Researcher: The target is a C2185-like N-terminal domain-containing protein from Bacillales, and the stretch modelled may be only one domain of it. The binder is a nanobody of 121 residues. Here are the starting sequences.
Target: MSKYRCIIWGTGIDYDTHINLIKYQELIGDIEIVGVTSNQAIYQKVDQIPFISKQDLRNIEFDLLIVASRKFFLEIQKEAVSLGMDHENVVNIKIFSLPNFNIDKYMHIQKSKISIFSNNCWGGLNL
Starting nanobody: QVQLVESGGGLVQAGGSLRLSCAASGYTFSINAMGWFRQAPGKEREGVAAMFLGGGETLYADSVKGRFTISRDKGKNTVYLQMDSLKPEDTATYYCAASSRGHLSRSADHWGQGTQVTVSS

A model of the two together, with the target as the first chain:
Amino acid sequence: MSKYRCIIWGTGIDYDTHINLIKYQELIGDIEIVGVTSNQAIYQKVDQIPFISKQDLRNIEFDLLIVASRKFFLEIQKEAVSLGMDHENVVNIKIFSLPNFNIDKYMHIQKSKISIFSNNCWGGLNL
Amino acid sequence: QVQLVESGGGLVQAGGSLRLSCAASGYTFSINAMGWFRQAPGKEREGVAAMFLGGGETLYADSVKGRFTISRDKGKNTVYLQMDSLKPEDTATYYCAASSRGHLSRSADHWGQGTQVTVSS
Repeated sequence: MSKYRCIIWGTGIDYDTHINLIKYQELIGDIEIVGVTSNQAIYQKVDQIPFISKQDLRNIEFDLLIVASRKFFLEIQKEAVSLGMDHENVVNIKIFSLPNFNIDKYMHIQKSKISIFSNNCWGGLNL
Repeated sequence: QVQLVESGGGLVQAGGSLRLSCAASGYTFSINAMGWFRQAPGKEREGVAAMFLGGGETLYADSVKGRFTISRDKGKNTVYLQMDSLKPEDTATYYCAASSRGHLSRSADHWGQGTQVTVSS
């Protein structure tokens, strides 16, 4: 099984720009894409990936929310947390563009920064 | 139901080439991605190359990029893996995989039985 079951929030230009980096992570076994969601009420499938409404997110088992919007990252993160997600598990899609990116290393560093500083240090969330 | 049949494996010297084929039959209109995984003894099955049939886009594992090429027959559900500049590290059982989704992972819907590729030094 893939290590991180992921839902992608947003299907606009940031999705189009980065989706192949995420599909690469799935090919190598680090990620499994479970679905996509967006703020659009009538949006259908993208890339034959199941569309999951925001209201249905609490009914889906997943580990990571990938936000495909640099402009609205903080707003979407806030909304995801209000739906019950831990803020540590909401990531900016831009992190997949980092040189030598590895999701396990990224999440370990993010978790260690939170544990060490007990601040709102978000690791790569400012990307 | 979908059936996948691989062929083209064999023994080859390092630096050589092989071409693998995977023919899909049965209920194939639901297939949206096809590709290749490989497994060496004692290791986990790993992704090698994928093709997304809607747009024809391809992806490759870093270890094979530039040496392997995935392609398909026009209008058919047969994909090929051209393997050039083979290394002993490429020795594995190669599996064809297919998915009804526009992405491919170890959780793919359909798998072939595998074909052995052995690269001698």
Where on the target does the nanobody sit?

Modeller: On a patch built from helix residues Y15, I19, N20, K23, Y24, E26 and L27, strand residues I31, E32 and I33, and loop residues M1, S2, G29 and D47 to P50. It mixes greasy side chains with charged ones, notably K23, E26, E32 and D47. The nanobody covers it mostly with CDR3, helped by CDR2 and a few framework residues. Its numbering simply runs along the chain. Structures and outcomes alike are computed from interface scores; no experiment stands behind them.

Researcher: Start with G102D. G102 is in CDR3, where its backbone hydrogen-bonds to the target's K23 and to the backbone of D47. What happens to predicted binding if we go with this mutation?

Modeller: It improves, so G102D becomes the current lead. D102 keeps both backbone hydrogen bonds and adds a salt bridge with K23. It also packs against D47, a like charge that is a likely cost. The probable gain is the acid's pairing with the lysine, which glycine, having no side chain, can't offer.

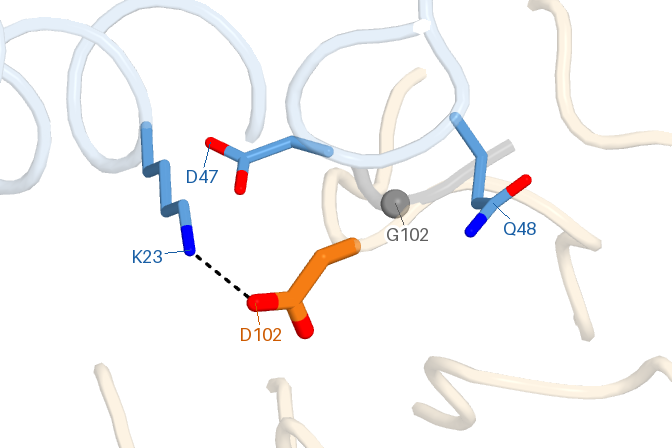
Close-up of G102D, with the old side chain in gray, the new one in orange and the target's K23, D47 and Q48 in blue. Throughout, dashed lines are the polar contacts of just the one model drawn; some don't hold up in repeat predictions, and the text doesn't count them.

Researcher: Next, R106L. In CDR3, the side chain of R106 hydrogen-bonds to the target's backbone at M1 and G29. Does the mutant bind more or less avidly?

Modeller: Far less avidly, by prediction, so the lead stays. The model finds no placement for L106 that it trusts, so there are no new contacts to read. Leucine can't make the arginine's hydrogen bonds, which may be part of the reason.

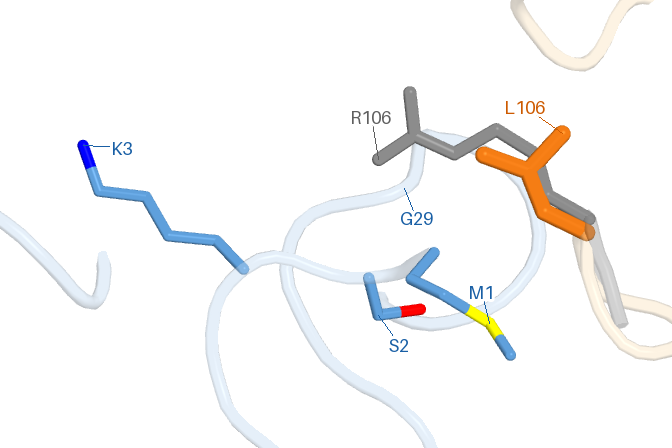
Close-up of R106L, laid onto the earlier design's pose, with the target's M1, S2, K3 and G29.

Researcher: Take R106L again, now with N32Y. N32, in CDR1, only grazes the target's Q48, while R106 still holds the backbone of M1 and G29. True or false: this double mutant is predicted to bind less tightly than the current lead.

Modeller: True, and by a wide margin; the lead is unchanged. Neither new side chain gets a dependable position. R106L does as badly alone, so the pair says little about N32Y.

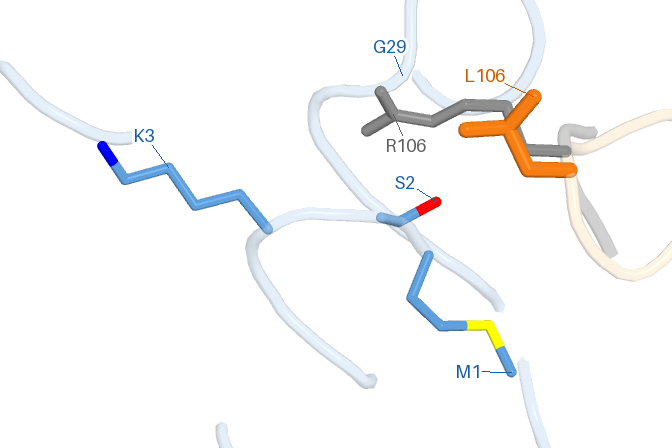
Close-up of R106L from the double mutant, laid onto the earlier design's pose, with the target's M1, S2, K3 and G29.

Researcher: Now F52Y. F52 is in CDR2 and lies against the target's K23. Choose one label for the predicted effect: beneficial, detrimental or neutral.

Modeller: Beneficial, and F52Y joins the lead. Y52 rests on K23 just as F52 did, while R106 loses its hydrogen bond to the backbone of M1 in this model. The listed contacts don't explain the gain. Tyrosine keeps the aromatic ring and adds a polar hydroxyl, which may sit more comfortably beside a lysine.

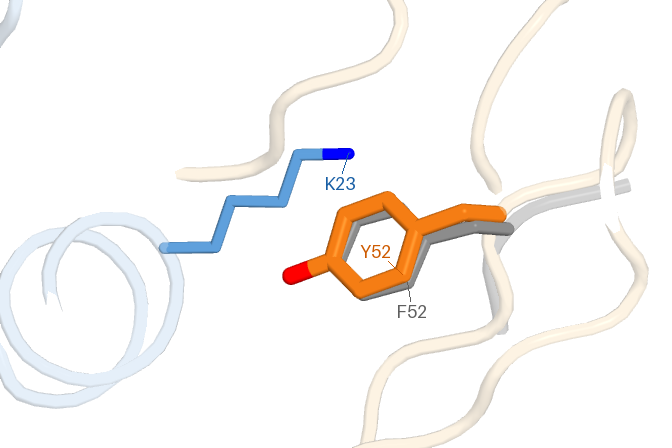
Close-up of F52Y beside the target's K23.

Researcher: Back to position 102, with D102T. D102 has its salt bridge with the target's K23, backbone hydrogen bonds to K23 and D47, and its awkward closeness to D47's charge. Assume the mutation is introduced. Is binding predicted to drop?

Modeller: Yes, sharply, and D102 stays. T102 keeps the backbone hydrogen bonds and adds others to D47, so it even removes the clash of like charges. What it lacks is a negative charge for K23, and that loss probably matters more. Some packing by L59 and H103 goes too.

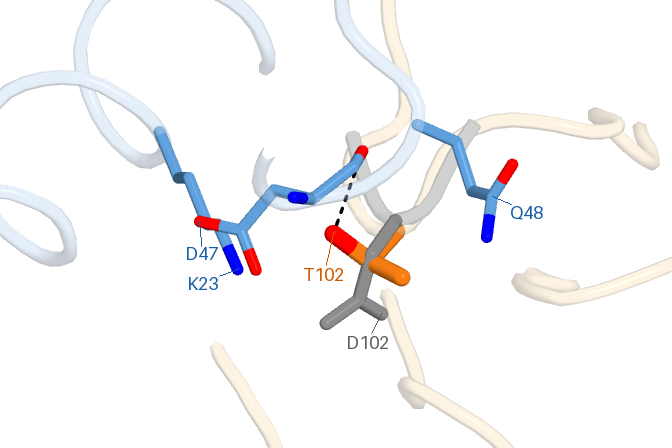
Close-up of D102T with the target's K23, D47 and Q48.

Researcher: Next door is R101M. The side chain of R101 hydrogen-bonds to the target's backbone at I33 and packs against Q48. Is the mutant predicted to bind less or more avidly than the current lead?

Modeller: More avidly, so R101M is carried forward. M101 gives up the hydrogen bond and packs on the target's I49 instead. A flexible, uncharged side chain plausibly suits that isoleucine better than a charged arginine.

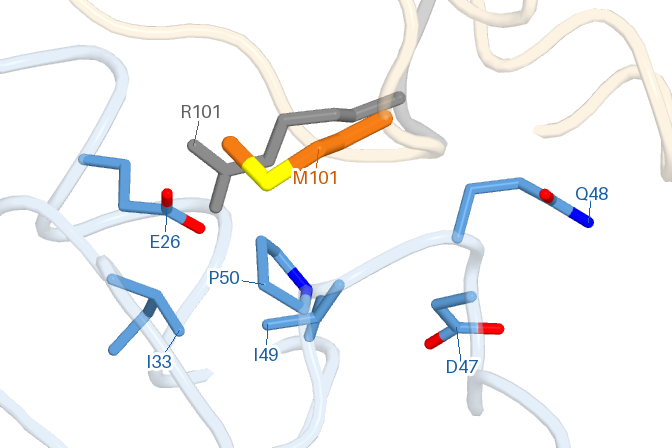
Close-up of R101M with the target's E26, I33, D47, Q48, I49 and P50.

Researcher: Then S100V. S100 is in CDR3 and makes only marginal contact with the target's Q48. What does the prediction say happens to binding?

Modeller: It gets much weaker, and the lead stands. The model can't place V100 with any assurance. So slight a contact doesn't account for so large a drop; the contacts leave this one unexplained.

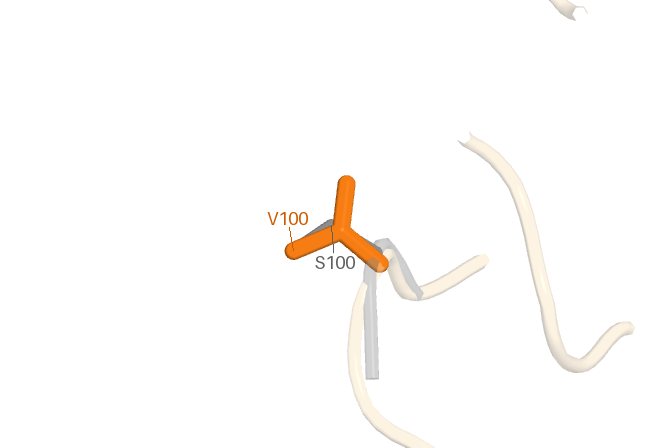
Close-up of S100V, laid onto the earlier design's pose, with no target residue near enough to be drawn.

Researcher: What about S100V together with D102T? S100 has that marginal contact with Q48, and D102 has its salt bridge with K23. After both mutations, is the binder predicted to bind more or less avidly?

Modeller: Much less avidly, it seems, and the lead is kept. Neither V100 nor T102 settles into a pose worth reading. Each mutation is also strongly unfavorable alone, so the pair offers no sign that one rescues the other.

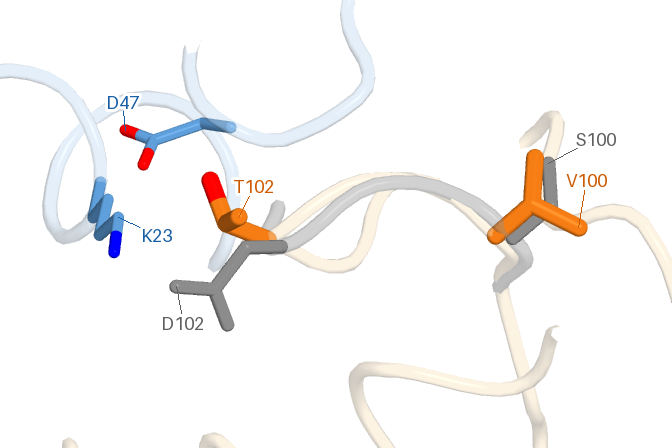
Close-up of D102T and S100V, laid onto the earlier design's pose, with the target's K23 and D47.

Researcher: Another pair: M101I with H103N. M101 packs on the target's I49. H103, also in CDR3, touches I19, K23, E26, D47 and I49, and hydrogen-bonds to E26. One label for the predicted effect, please.

Modeller: Detrimental, heavily so; both residues stay as they were. The interface isn't modelled reliably with I101 and N103. Asparagine is smaller than histidine and may fill that pocket of contacts poorly, but this mutant can't divide the blame between the two mutations.

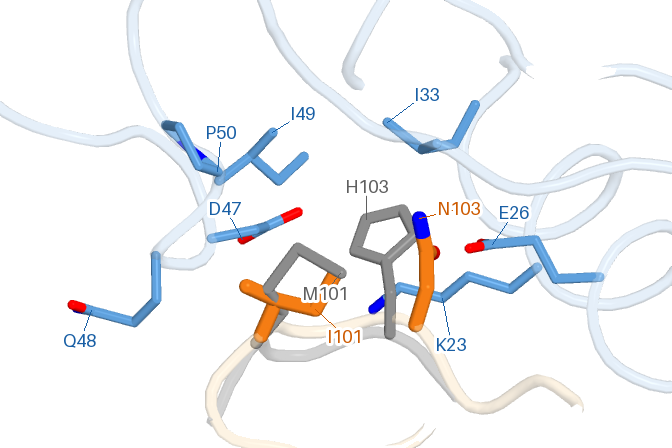
Close-up of H103N and M101I, laid onto the earlier design's pose, with the target's K23, E26, I33, D47, Q48, I49 and P50.

Researcher: S107P, then. S107, late in CDR3, hydrogen-bonds to the target's E32. True or false: the mutant is predicted to bind less tightly than the current lead.

Modeller: True, far less tightly, so S107 remains. No trustworthy position emerges for P107. Proline has no hydroxyl to offer E32, and its rigid ring may also disturb the loop.

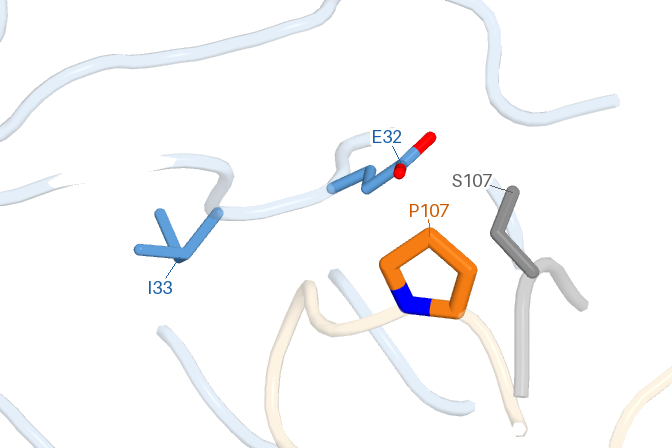
Close-up of S107P, laid onto the earlier design's pose, with the target's E32 and I33.

Researcher: Consider E57H with L104N. In this model E57, in CDR2, is just within reach of the target's N20, and L104, in CDR3, skims E26 and L27. If both are introduced, is binding predicted to drop?

Modeller: Yes, by a lot, and the lead doesn't change. Neither H57 nor N104 is placed with confidence. The light contacts being replaced don't explain the size of the loss, and nothing here separates the two mutations.

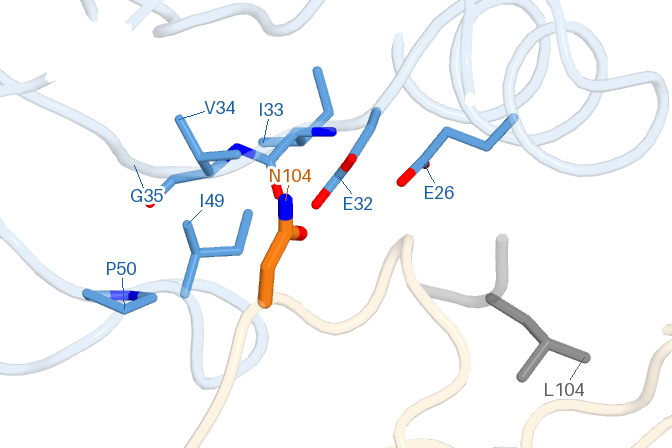
Close-up of L104N from the double mutant, laid onto the earlier design's pose, with the target's E26, E32, I33, V34, G35, I49 and P50.

Researcher: Return to position 106 with R106S. R106 hydrogen-bonds to the target's backbone at M1 and G29, and also packs on M1. Is the mutant predicted to bind more avidly than the current lead, or less?

Modeller: Much less avidly, so R106 stays. S106 hydrogen-bonds to the target's K3 instead. Around it, G47 loses its backbone hydrogen bond with L27, and M101 shifts its packing from I49 to P50. Serine is probably too short to replace the arginine's reach across M1 and G29.

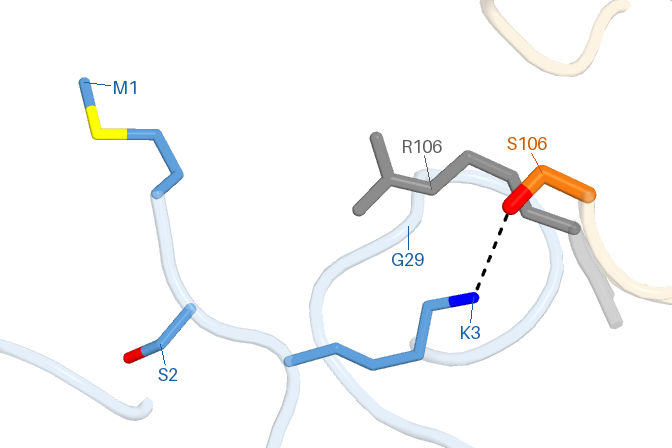
Close-up of R106S with the target's M1, S2, K3 and G29.

Researcher: Now H103I by itself. H103 touches I19, K23, E26, D47 and I49 on the target and hydrogen-bonds to E26. What happens to predicted binding?

Modeller: It weakens greatly, and H103 is retained. The model doesn't commit to a position for I103. Isoleucine could suit the greasy neighbors, but it can't hydrogen-bond to E26, a likely part of the loss.

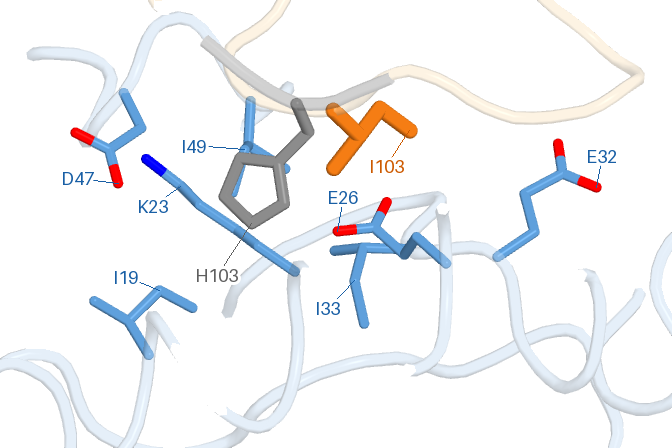
Close-up of H103I, laid onto the earlier design's pose, with the target's I19, K23, E26, E32, I33, D47 and I49.

Researcher: In CDR2, A50Y. A50 lightly brushes the target's L27. Does this mutation make the predicted binding more or less avid?

Modeller: Less avid by a large margin; A50 stays. Y50 has no confidently modelled contacts. Tyrosine is far bulkier than alanine, so crowding near L27 is a reasonable guess.

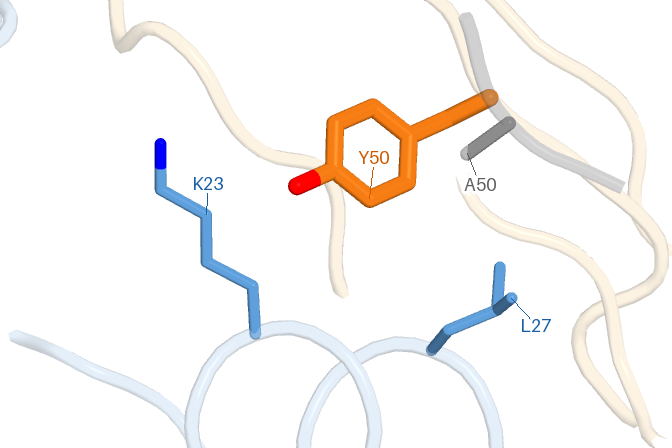
Close-up of A50Y with the target's K23 and L27.

Researcher: H103Y keeps an aromatic ring at 103, in place of the histidine that hydrogen-bonds to E26 among its five target neighbors. Beneficial, detrimental or neutral, by prediction?

Modeller: Detrimental, again strongly, and the lead is the same. Y103 isn't given a believable pose. Being aromatic and polar is evidently not enough in the model; tyrosine's greater size may be the trouble.

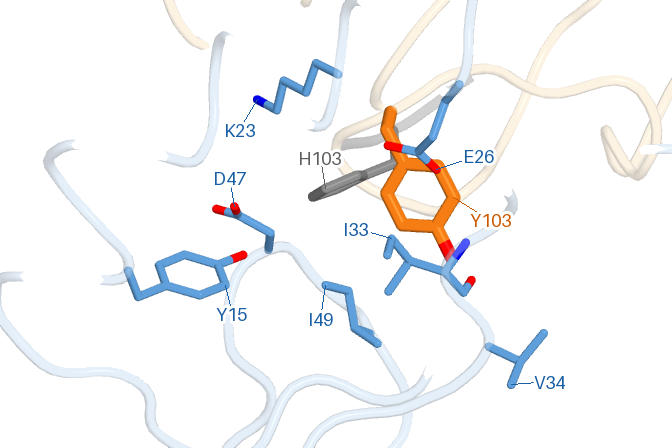
Close-up of H103Y, laid onto the earlier design's pose, with the target's Y15, K23, E26, I33, V34, D47 and I49.

Researcher: S107K puts a positive charge where S107 hydrogen-bonds to the target's E32. Assume it's introduced: is binding predicted to drop?

Modeller: Yes, severely, so S107 stays. K107 does form a salt bridge with E32, yet M101 loses its packing on I49 and H103 its contact with D47. Perhaps the longer side chain disturbs its neighbors, but the contacts don't settle it.

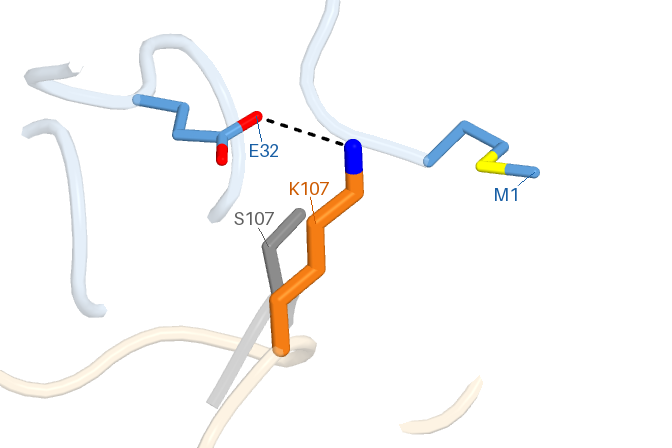
Close-up of S107K with the target's M1 and E32.

Researcher: And H103M, a flexible, uncharged side chain in place of the histidine and its hydrogen bond to E26. True or false: the mutant is predicted to bind less tightly than the current lead.

Modeller: True, much less tightly; H103 holds its place. M103 can't be positioned reliably either. Like isoleucine, methionine lacks a hydrogen bond for E26.

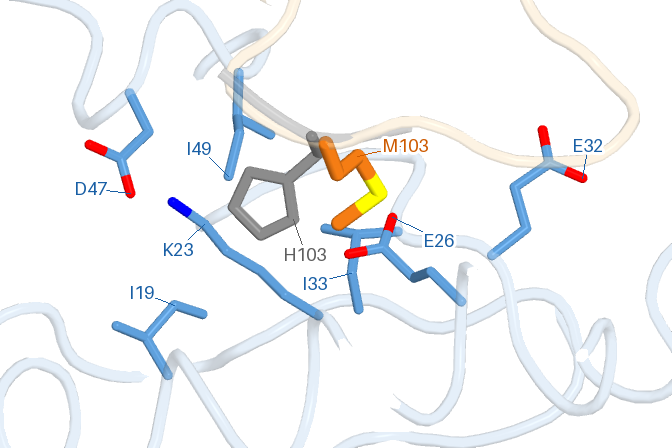
Close-up of H103M, laid onto the earlier design's pose, with the target's I19, K23, E26, E32, I33, D47 and I49.

Researcher: Try L53F with R106L. L53, in CDR2, has no steady contact with the target; R106 has its backbone hydrogen bonds to M1 and G29 and its packing on M1. Does the double mutant bind more or less avidly, by prediction?

Modeller: More avidly, it seems, and both mutations enter the lead. L106 now packs on M1 and G29, trading hydrogen bonds for greasy contact, while F53 still has no steady target contact. R106L fails in an earlier lead, before F52Y and R101M. Either that changed background or L53F could make the difference; L53F alone is untested.

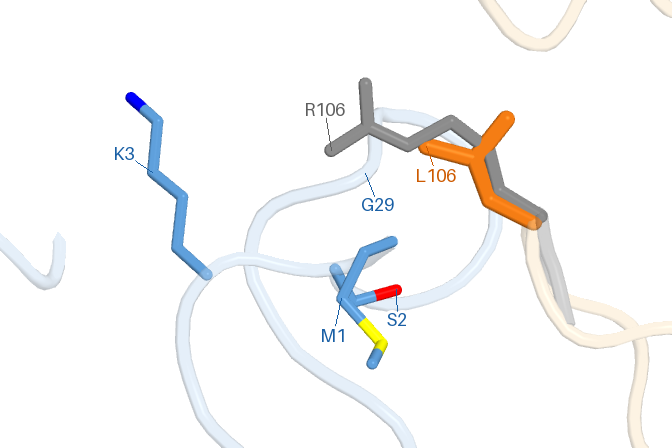
Close-up of R106L from the double mutant, with the target's M1, S2, K3 and G29.

Researcher: Which design is the overall best, then?

Modeller: This one, carrying F52Y, L53F, R101M, G102D and R106L. It's predicted to bind far better than the starting nanobody, though whether it really binds is unknown.
Final nanobody: QVQLVESGGGLVQAGGSLRLSCAASGYTFSINAMGWFRQAPGKEREGVAAMYFGGGETLYADSVKGRFTISRDKGKNTVYLQMDSLKPEDTATYYCAASSMDHLSLSADHWGQGTQVTVSS

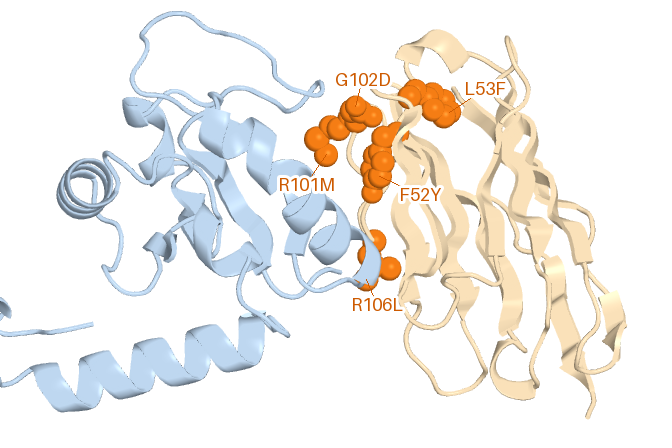
The whole final complex, with the target in pale blue, the binder in pale orange and the side chains that differ from the start as orange spheres.

Researcher: What does this target want from a binder?

Modeller: The predictions favor a CDR3 that matches each part of the patch. At 102 they favor an acid to pair with the target's K23; glycine and threonine both do worse. At 103 they favor histidine, which touches both greasy and charged residues and hydrogen-bonds to E26 and D47 in the final model. Isoleucine, methionine and tyrosine each fail there, and asparagine fails alongside M101I.

At 101, methionine packing on I49 is favored over arginine. At 107, a small serine that hydrogen-bonds to E32 is favored over proline or lysine, so a salt bridge alone is no guarantee. At 106, leucine against M1 and G29 is favored only in the final setting, with F53 present; serine does badly in the one lead where it's tried.

In CDR2, an aromatic residue at 52 suits K23, with tyrosine preferred to phenylalanine. L59 also packs on K23 and Y24, while E57 and framework D62 hydrogen-bond to N20 and Y24. Avoid bulk at A50, and leave S100 alone, even though its contacts don't show why.